Interviewer: What chemical problem does this site pose?

Designer: The target is an RCK C-terminal domain-containing protein from Actinomycetota, and the site mixes opposites. One helix offers a greasy strip, L29, V32, A33 and V36, with the positively charged R18 and R26 close by. Near the end of the chain sit R95, L96, D97 and L98, where a negative charge lies among nonpolar side chains and exposed backbone. A binder has to bury grease, answer charges of both signs and satisfy that backbone at once. Everything we discuss, poses and rankings alike, is computed from predicted structures and not measured, so whether any of these designs really binds is unknown.

Interviewer: The binder is a nanobody, and both chains are numbered sequentially, not by an antibody scheme.
The target sequence: MADDGDDAHRELRRVVDRLRSMPLTRLGLHAVAARVLAQDLADRGADLAGHQRYVVPDVGDAAVGDQVAVTGRDLLVLTGPGDTQWLAGRLRDFRLDL
The starting nanobody: QVQLVESGGGLVQAGGSLRLSCVVSGSTSSISSMGWYRQAPGKQRELVAAITSSGRTYYVDSVKGRFTISKDNAKKTVYLQMNSLKPEDTADYFCNLDFRESPDGGVWGQGTQVTVSS

This is the structural model for those sequences.
């Protein structure tokens, strides 16, 4: 509970590392799911910041790890330590399907 | 050793439907995701749909609302229901699956041809 922020950072690192290290032939099955994850993170961050939502662009399968990293790090900054349960859970659920 | 056999392809008129099947044989305990790809002549192979071990489904935009991926764990089978078919859907369709522990990537089937006539 007090460490939910640490859990979310750890889950983000795990997801990003897996996506960045995955061979392209495996990444294809996960790339749409990873873009949906990045979009969910971006939407949450935009909502918290009071900004209009934007589309995370599809710029190829090789970019999905970086897209999750950027949207996740932005969201961690906005969420603060006491409000990361959704993020940690979302990331863990995605990681367990990898 | 895991093997995939696709079936269900054929010739169909635009607007029609087909159901593809992919039967998985061998050990399946480490499979994380399964999916369908397609390859039209002269084009790169592209993802169509994926289903995760937890049952979540994902689709590329061009097939959303028309195609449905599903699985039957008891039969070790992944399905692709294709409705409202268009000539642009004409391609070889390949089943693919991913192993959590595989260093070399996933396993591919030999494909099944889908031809949609106008």
């Amino acid at each position: 509970m007090a460490d939910d922020g640490d859990d979310a950072h750890r889950e983000l690192r795990r997801v990003v590392d897996r996506l960045r290290s995955m061979p392209l032939t495996r990444l294809g099955l996960h790339a749409v799911a990873a873009r949906v994850l990045a979009q969910d993170l971006a939407d949450r961050g935009a909502d918290l910041a009071g900004h209009q939502r934007y589309v995370v662009p599809d710029v190829g399968d090789a970019a999905v790890g970086d897209q999750v990293a950027v949207t996740g790090r932005d969201l961690l900054v906005l969420t603060g330590p006491g409000d990361t349960q959704w993020l940690a859970g979302r990331l863990r659920d995605f990681r367990l399907d990898l | 050793q895991v093997q995939l056999v696709e079936s269900g392809g054929g010739l169909v008129q635009a607007g029609g439907s087909l159901r593809l099947s992919c039967v998985v044989s061998g050990s399946t305990s480490s499979i994380s995701s399964m999916g369908w790809y397609r390859q039209a002549p002269g084009k790169q192979r592209e993802l169509v749909a994926a289903i995760t071990s937890s049952g979540r489904t994902y689709y590329v935009d061009s097939v959303k609302g028309r195609f449905t991926i599903s699985k039957d764990n008891a039969k070790k089978t992944v399905y692709l229901q294709m409705n409202s078919l268009k000539p642009e859907d004409t391609a070889d369709y390949f089943c693919n699956l991913d192993f959590r522990e595989s260093p070399d990537g996933g396993v591919w089937g030999q494909g099944t041809q889908v031809t949609v006539s106008s």
The first trial is I31R, in CDR1. Is the I31R variant worth pursuing for binding?

Designer: No, it is predicted to bind much worse, so the starting design remains the running best. I31 has no lasting contact with the target, so nothing obvious is given up. With R31, the model no longer settles on a trustworthy pose. The contacts don't explain why.

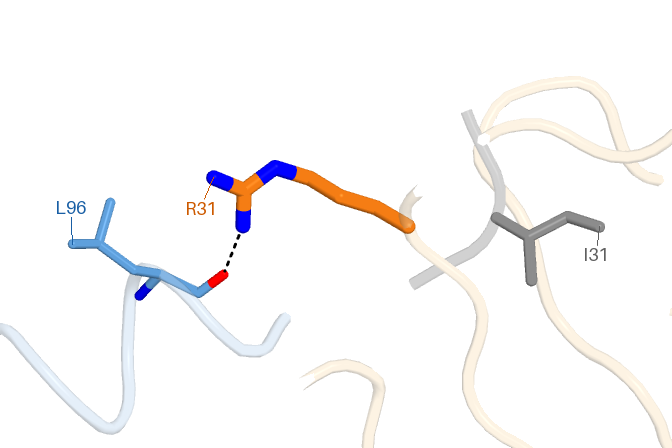
I31R at the binder's CDR1, with the old side chain in gray, the new one in orange and target residue L96 in blue. These views use one predicted model apiece and draw its polar contacts as dashes; the discussion ignores those that don't recur across predictions.

Interviewer: Now imagine a version that differs from the running best, still the starting design, only by I31R+T52P. How would its affinity compare?

Designer: Lower than the reference, by a large predicted margin, and the starting design stays. T52, in CDR2, hydrogen-bonds to the target's D97 and lies against it. Proline has no hydroxyl to offer D97, which probably hurts. But I31R does badly alone, so this trial can't say how much T52P adds, and the variant's pose is too uncertain to read new contacts from.

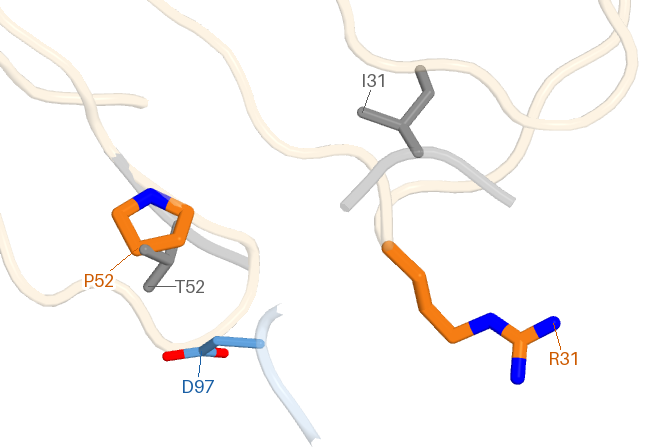
I31R+T52P laid onto the earlier design's pose, with target residue D97 drawn.

Interviewer: The next trial moves to CDR3 and makes one substitution in the starting design, R100S. What does it do to the strength of the complex?

Designer: It weakens it severely, according to the prediction, and the starting design is kept. The side chain of R100 hydrogen-bonds to the target's backbone at L96 and L98. Serine is polar too, but much shorter, so it likely can't span the same distance. No reliable pose comes out for the variant.

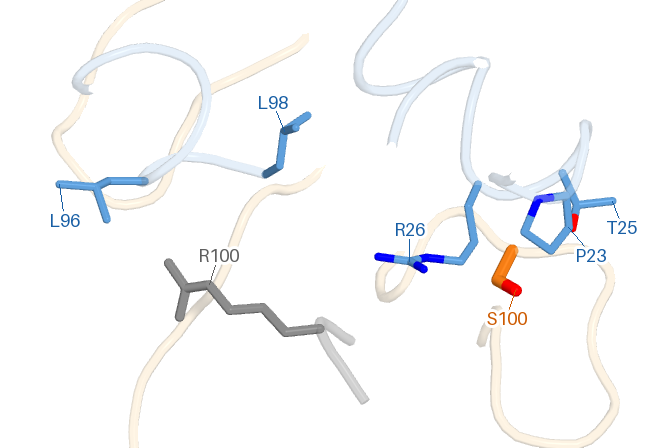
R100S laid onto the earlier design's pose, with target residues P23, T25, R26, L96 and L98 drawn.

Interviewer: Back in CDR1, G35R is tried on the starting design. Is it worth pursuing for binding?

Designer: No, the prediction is much worse binding, and the starting design holds its place. G35 only grazes the target's L29. Arginine puts a long, charged side chain where there was none, and my inference is that this spot has no room for it. The modelled pose loses its certainty.

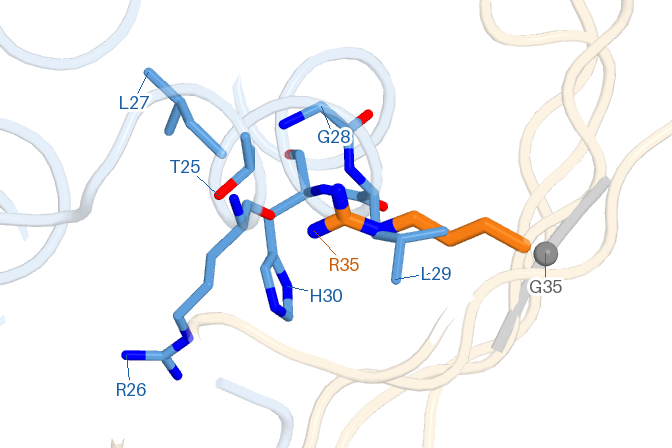
G35R laid onto the earlier design's pose, with target residues T25, R26, L27, G28, L29 and H30 drawn.

Interviewer: Suppose the starting design changes only by I31R+R100S. How would its affinity compare?

Designer: Far lower, as predicted, so the running best is unchanged. Each substitution also ranks far worse alone, and together they bring no rescue. The hydrogen bonds from R100 to the backbone of L96 and L98 are again at stake, and serine is probably too short to replace them. R31 shows no compensating contact that can be trusted.

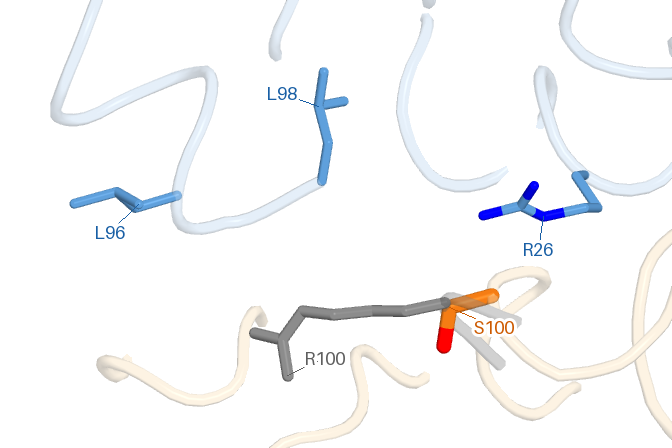
The R100S part of I31R+R100S laid onto the earlier design's pose, with target residues R26, L96 and L98 drawn.

Interviewer: The same arginine becomes glycine in the next trial: R100G, on the starting design. What does that do to the strength of the complex?

Designer: It is predicted to weaken it greatly, and the starting design stays in front. Glycine has no side chain at all, so nothing can replace R100's hydrogen bonds to the backbone of L96 and L98. That fits the serine result, and again the model can't place the variant with confidence.

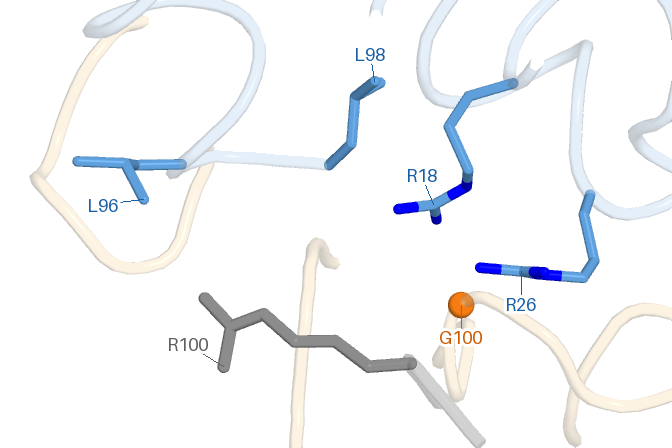
R100G laid onto the earlier design's pose, with target residues R18, R26, L96 and L98 drawn.

Interviewer: Farther along CDR3 is another glycine, and G106T is tried on the starting design. Is it worth pursuing for binding?

Designer: Yes, it is predicted to bind much better, and it becomes the running best. G106 makes no steady contact with the target, whereas T106 rests against R26. One contact goes the other way, as S33 no longer sits firmly against L29. The likely gain is simply a side chain where glycine had none to offer.

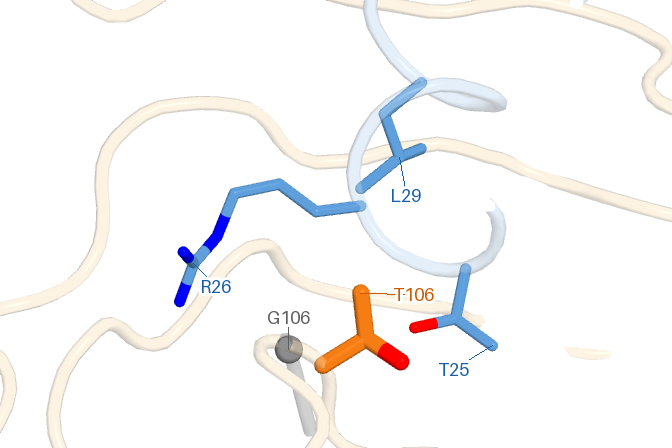
G106T in CDR3, with target residues T25, R26 and L29 drawn.

Interviewer: So later trials build on the design carrying T106. Imagine it altered only by S53Y, in CDR2. How would its affinity compare?

Designer: Much lower, by the prediction, and the T106 design is retained. S53 hydrogen-bonds to the target's D97. Tyrosine also has a hydroxyl, but on a far larger side chain, so size is the likelier trouble. The variant gets no dependable pose.

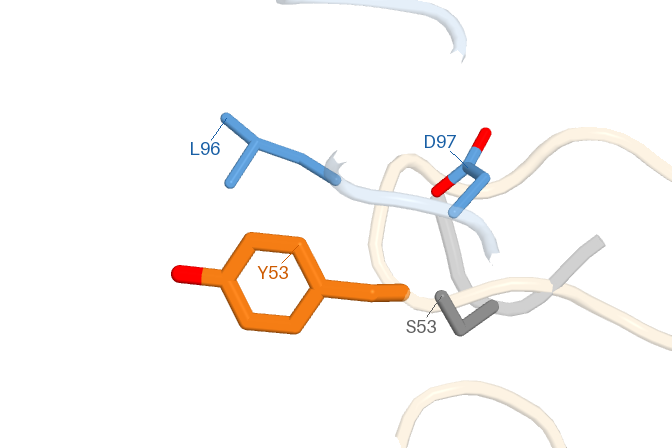
S53Y in CDR2, with target residues L96 and D97 drawn.

Interviewer: The next trial changes two neighbors in CDR3, F99L+R100F, on the T106 design. What does the pair do to the strength of the complex?

Designer: It weakens it by a wide predicted margin, so the T106 design stays. F99 has no steady target contact in this design. R100 now lies near R18 and R26, which are also positive, so removing its charge might have looked like relief. It isn't enough here. The two changes can't be separated, and without a firm pose the contacts don't explain the drop.

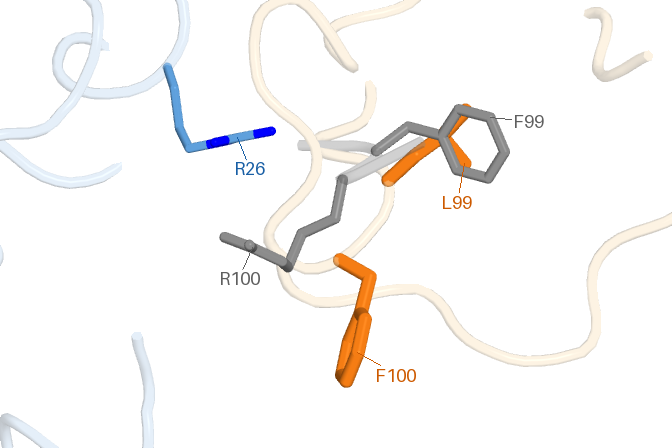
F99L+R100F laid onto the earlier design's pose, with target residue R26 drawn.

Interviewer: G35 comes up again, this time with a CDR2 partner: G35L+Y58F on the T106 design. Is this variant worth pursuing for binding?

Designer: No, much worse binding is predicted, and the running best doesn't move. G35 just brushes L29, while Y58 covers V32, A33 and V36. Phenylalanine keeps the aromatic ring and loses only the hydroxyl. Leucine adds bulk at 35, where arginine also fails, so I suspect crowding there, though this trial doesn't isolate it. The pose is unsettled.

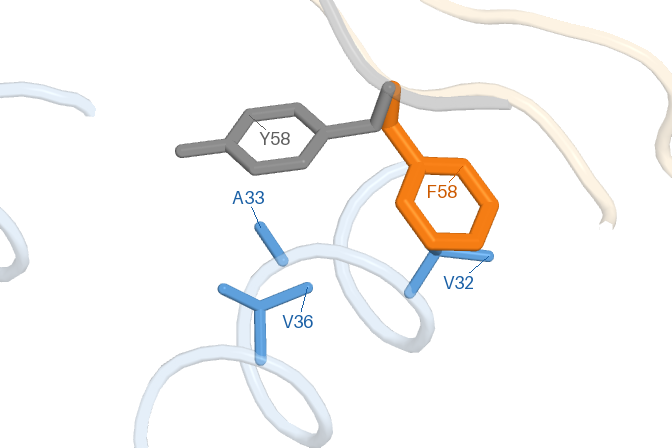
The Y58F part of G35L+Y58F laid onto the earlier design's pose, with target residues V32, A33 and V36 drawn.

Interviewer: Consider the T106 design changed only by S33H+R100K, one substitution in CDR1 and one in CDR3. How would its affinity compare?

Designer: Far lower, the model predicts, and the T106 design is kept. Yet the contacts at 33 improve. S33 has only slight contact with L29, H30 and D97, while H33 lies against L29 and H30 and hydrogen-bonds to H30 and to the backbone of D97. K100 keeps the positive charge but has no steady contact. The listed contacts don't account for so large a loss, and neither change can be blamed alone.

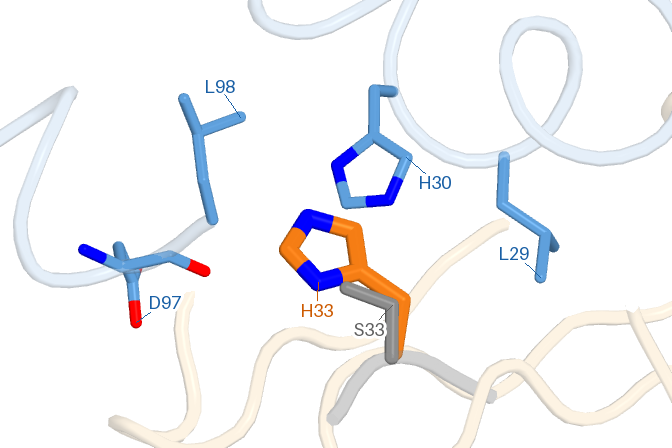
The S33H part of S33H+R100K, with target residues L29, H30, D97 and L98 drawn.

Interviewer: Two conservative changes come next, A50G in CDR2 and D104E in CDR3, again on the T106 design. What does A50G+D104E do to the strength of the complex?

Designer: It weakens it, plainly but less drastically than many of the others, in the prediction. The T106 design stays. G50 touches L29 as lightly as A50 did. At 104, the binder's backbone hydrogen bond to T25 disappears. L47 and Y58 now lean on L29, but Y37 gives up its hold there and T106 leaves R26. The losses may outweigh the gains, though the pair stays unresolved.

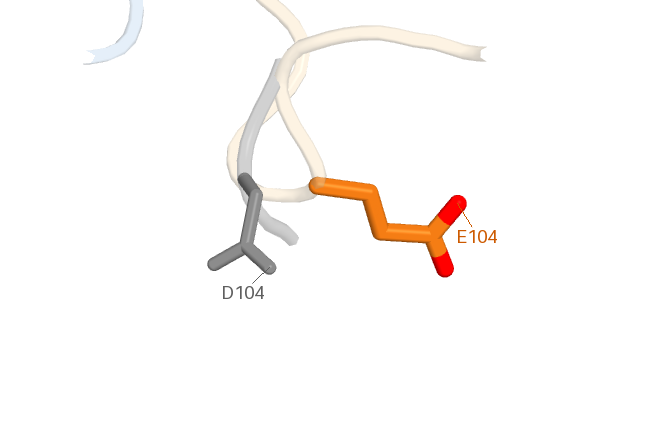
The D104E part of A50G+D104E, with the old binder laid onto the new pose and no target residue close enough to be drawn.

Interviewer: Now T52H+D98W on the T106 design, which alters CDR2 and CDR3 together. Is it worth pursuing for binding?

Designer: No, it is predicted to bind much worse, and the running best survives. T52 hydrogen-bonds to D97 and lies against it. D98 forms a salt bridge with R26 and a hydrogen bond to H30. Tryptophan has no negative charge to pair with R26, a probable cost, but the share due to T52H is unknown. The model finds no convincing pose.

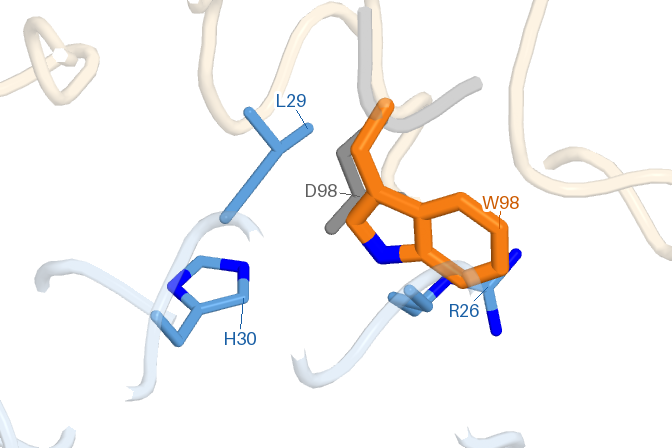
The D98W part of T52H+D98W laid onto the earlier design's pose, with target residues R26, L29 and H30 drawn.

Interviewer: Take the T106 design with only S32D+S33F, side by side in CDR1. How would its affinity compare?

Designer: Much lower, again as a prediction, and the T106 design is carried on. Both serines have light contacts, S32 with H30 and L98, and S33 with L29, H30 and D97. Phenylalanine is much larger than serine and may not fit at 33, but D32 arrives with it, so the cause stays open. The pose can't be trusted.

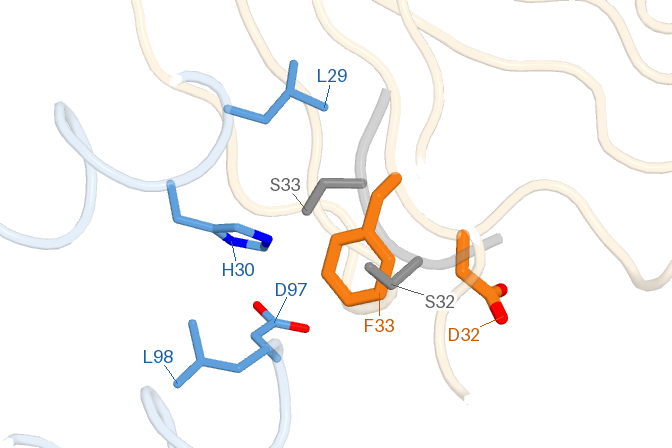
S32D+S33F laid onto the earlier design's pose, with target residues L29, H30, D97 and L98 drawn.

Interviewer: The next trial revisits 106 itself, with T106L on the T106 design. What does it do to the strength of the complex?

Designer: Nothing notable, the prediction says, so T106 is kept. L106 still rests against R26 and also reaches L29. S33 regains its contact with L29, while Y37 loses its own. Leucine is greasier than threonine, but the gains and losses seem to cancel.

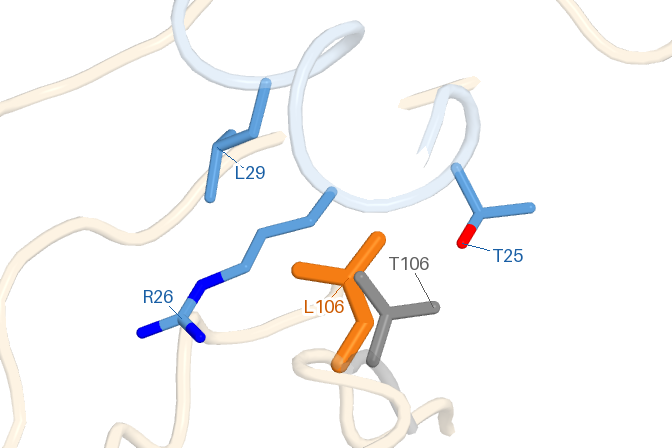
T106L in CDR3, with target residues T25, R26 and L29 drawn.

Interviewer: I31R returns, now paired with F99D on the T106 design. Is I31R+F99D worth pursuing for binding?

Designer: Yes, it is predicted to bind better, a plain gain, and it becomes the running best. Neither I31 nor F99 has a steady contact beforehand. R31 now hydrogen-bonds to the backbone of L96, and the binder's backbone at D99 hydrogen-bonds to R26. A50 also settles against L29, and R100 reaches the backbone of R95. An acid near R26 is a sensible match of charge, but F99D is never tried alone. I31R alone fails in the starting design, which lacks T106, so the credit can't be divided.

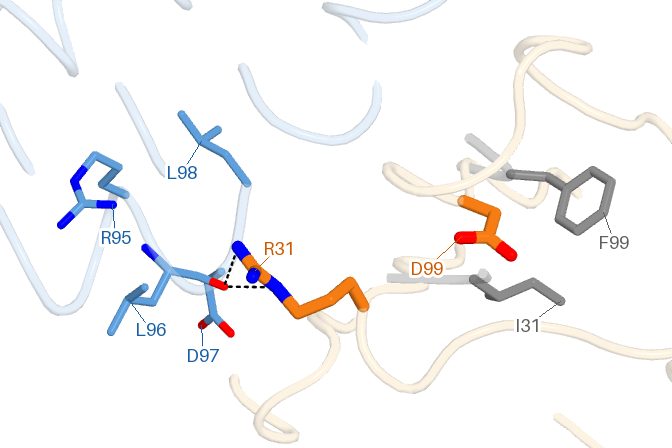
I31R+F99D, with the old binder laid onto the new pose and target residues R95, L96, D97 and L98 drawn.

Interviewer: No trials are left. Which design stands as the overall best?

Designer: The one carrying I31R+F99D+G106T, which is predicted to be far better than the start, with a confidently modelled interface.
The final sequence: QVQLVESGGGLVQAGGSLRLSCVVSGSTSSRSSMGWYRQAPGKQRELVAAITSSGRTYYVDSVKGRFTISKDNAKKTVYLQMNSLKPEDTADYFCNLDDRESPDGTVWGQGTQVTVSS

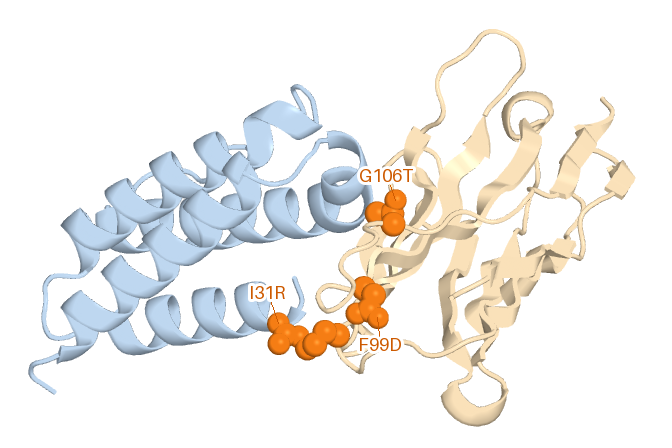
The whole final complex, with the target in pale blue, the binder in pale orange and the side chains that differ from the start as orange spheres.

Interviewer: What, then, does this target want from a binder?

Designer: The predictions favor small polar side chains around D97. T52, S53 and S54 hydrogen-bond to it, and R56 adds a salt bridge. Tyrosine at 53 ranks far worse, while the changes at 52 came only with partners, and 54 and 56 are untested.

They favor arginine at 100, for the backbone near the end of the target chain. Serine and glycine each fail there alone; lysine and phenylalanine fail in company, so their case is weaker.

For R26, they favor an acid at 98, though its replacement was tested only alongside T52H. At 106, a side chain beats glycine, and threonine and leucine rank about equally.

For the greasy helix, Y58 covers V32, A33 and V36, and Y37 and L47 meet L29. Keeping position 35 as glycine looks wise, since arginine fails there alone and leucine fails beside Y58F. Serine at 33 also looks safer than histidine or phenylalanine, with the same doubt about partners.

R31 and D99 are best treated as a pair, on top of T106. Above all, avoid bulk at 35 and 53, and avoid shortening R100. And an added contact is no guarantee: H33 gains several, and its design still ranks far worse.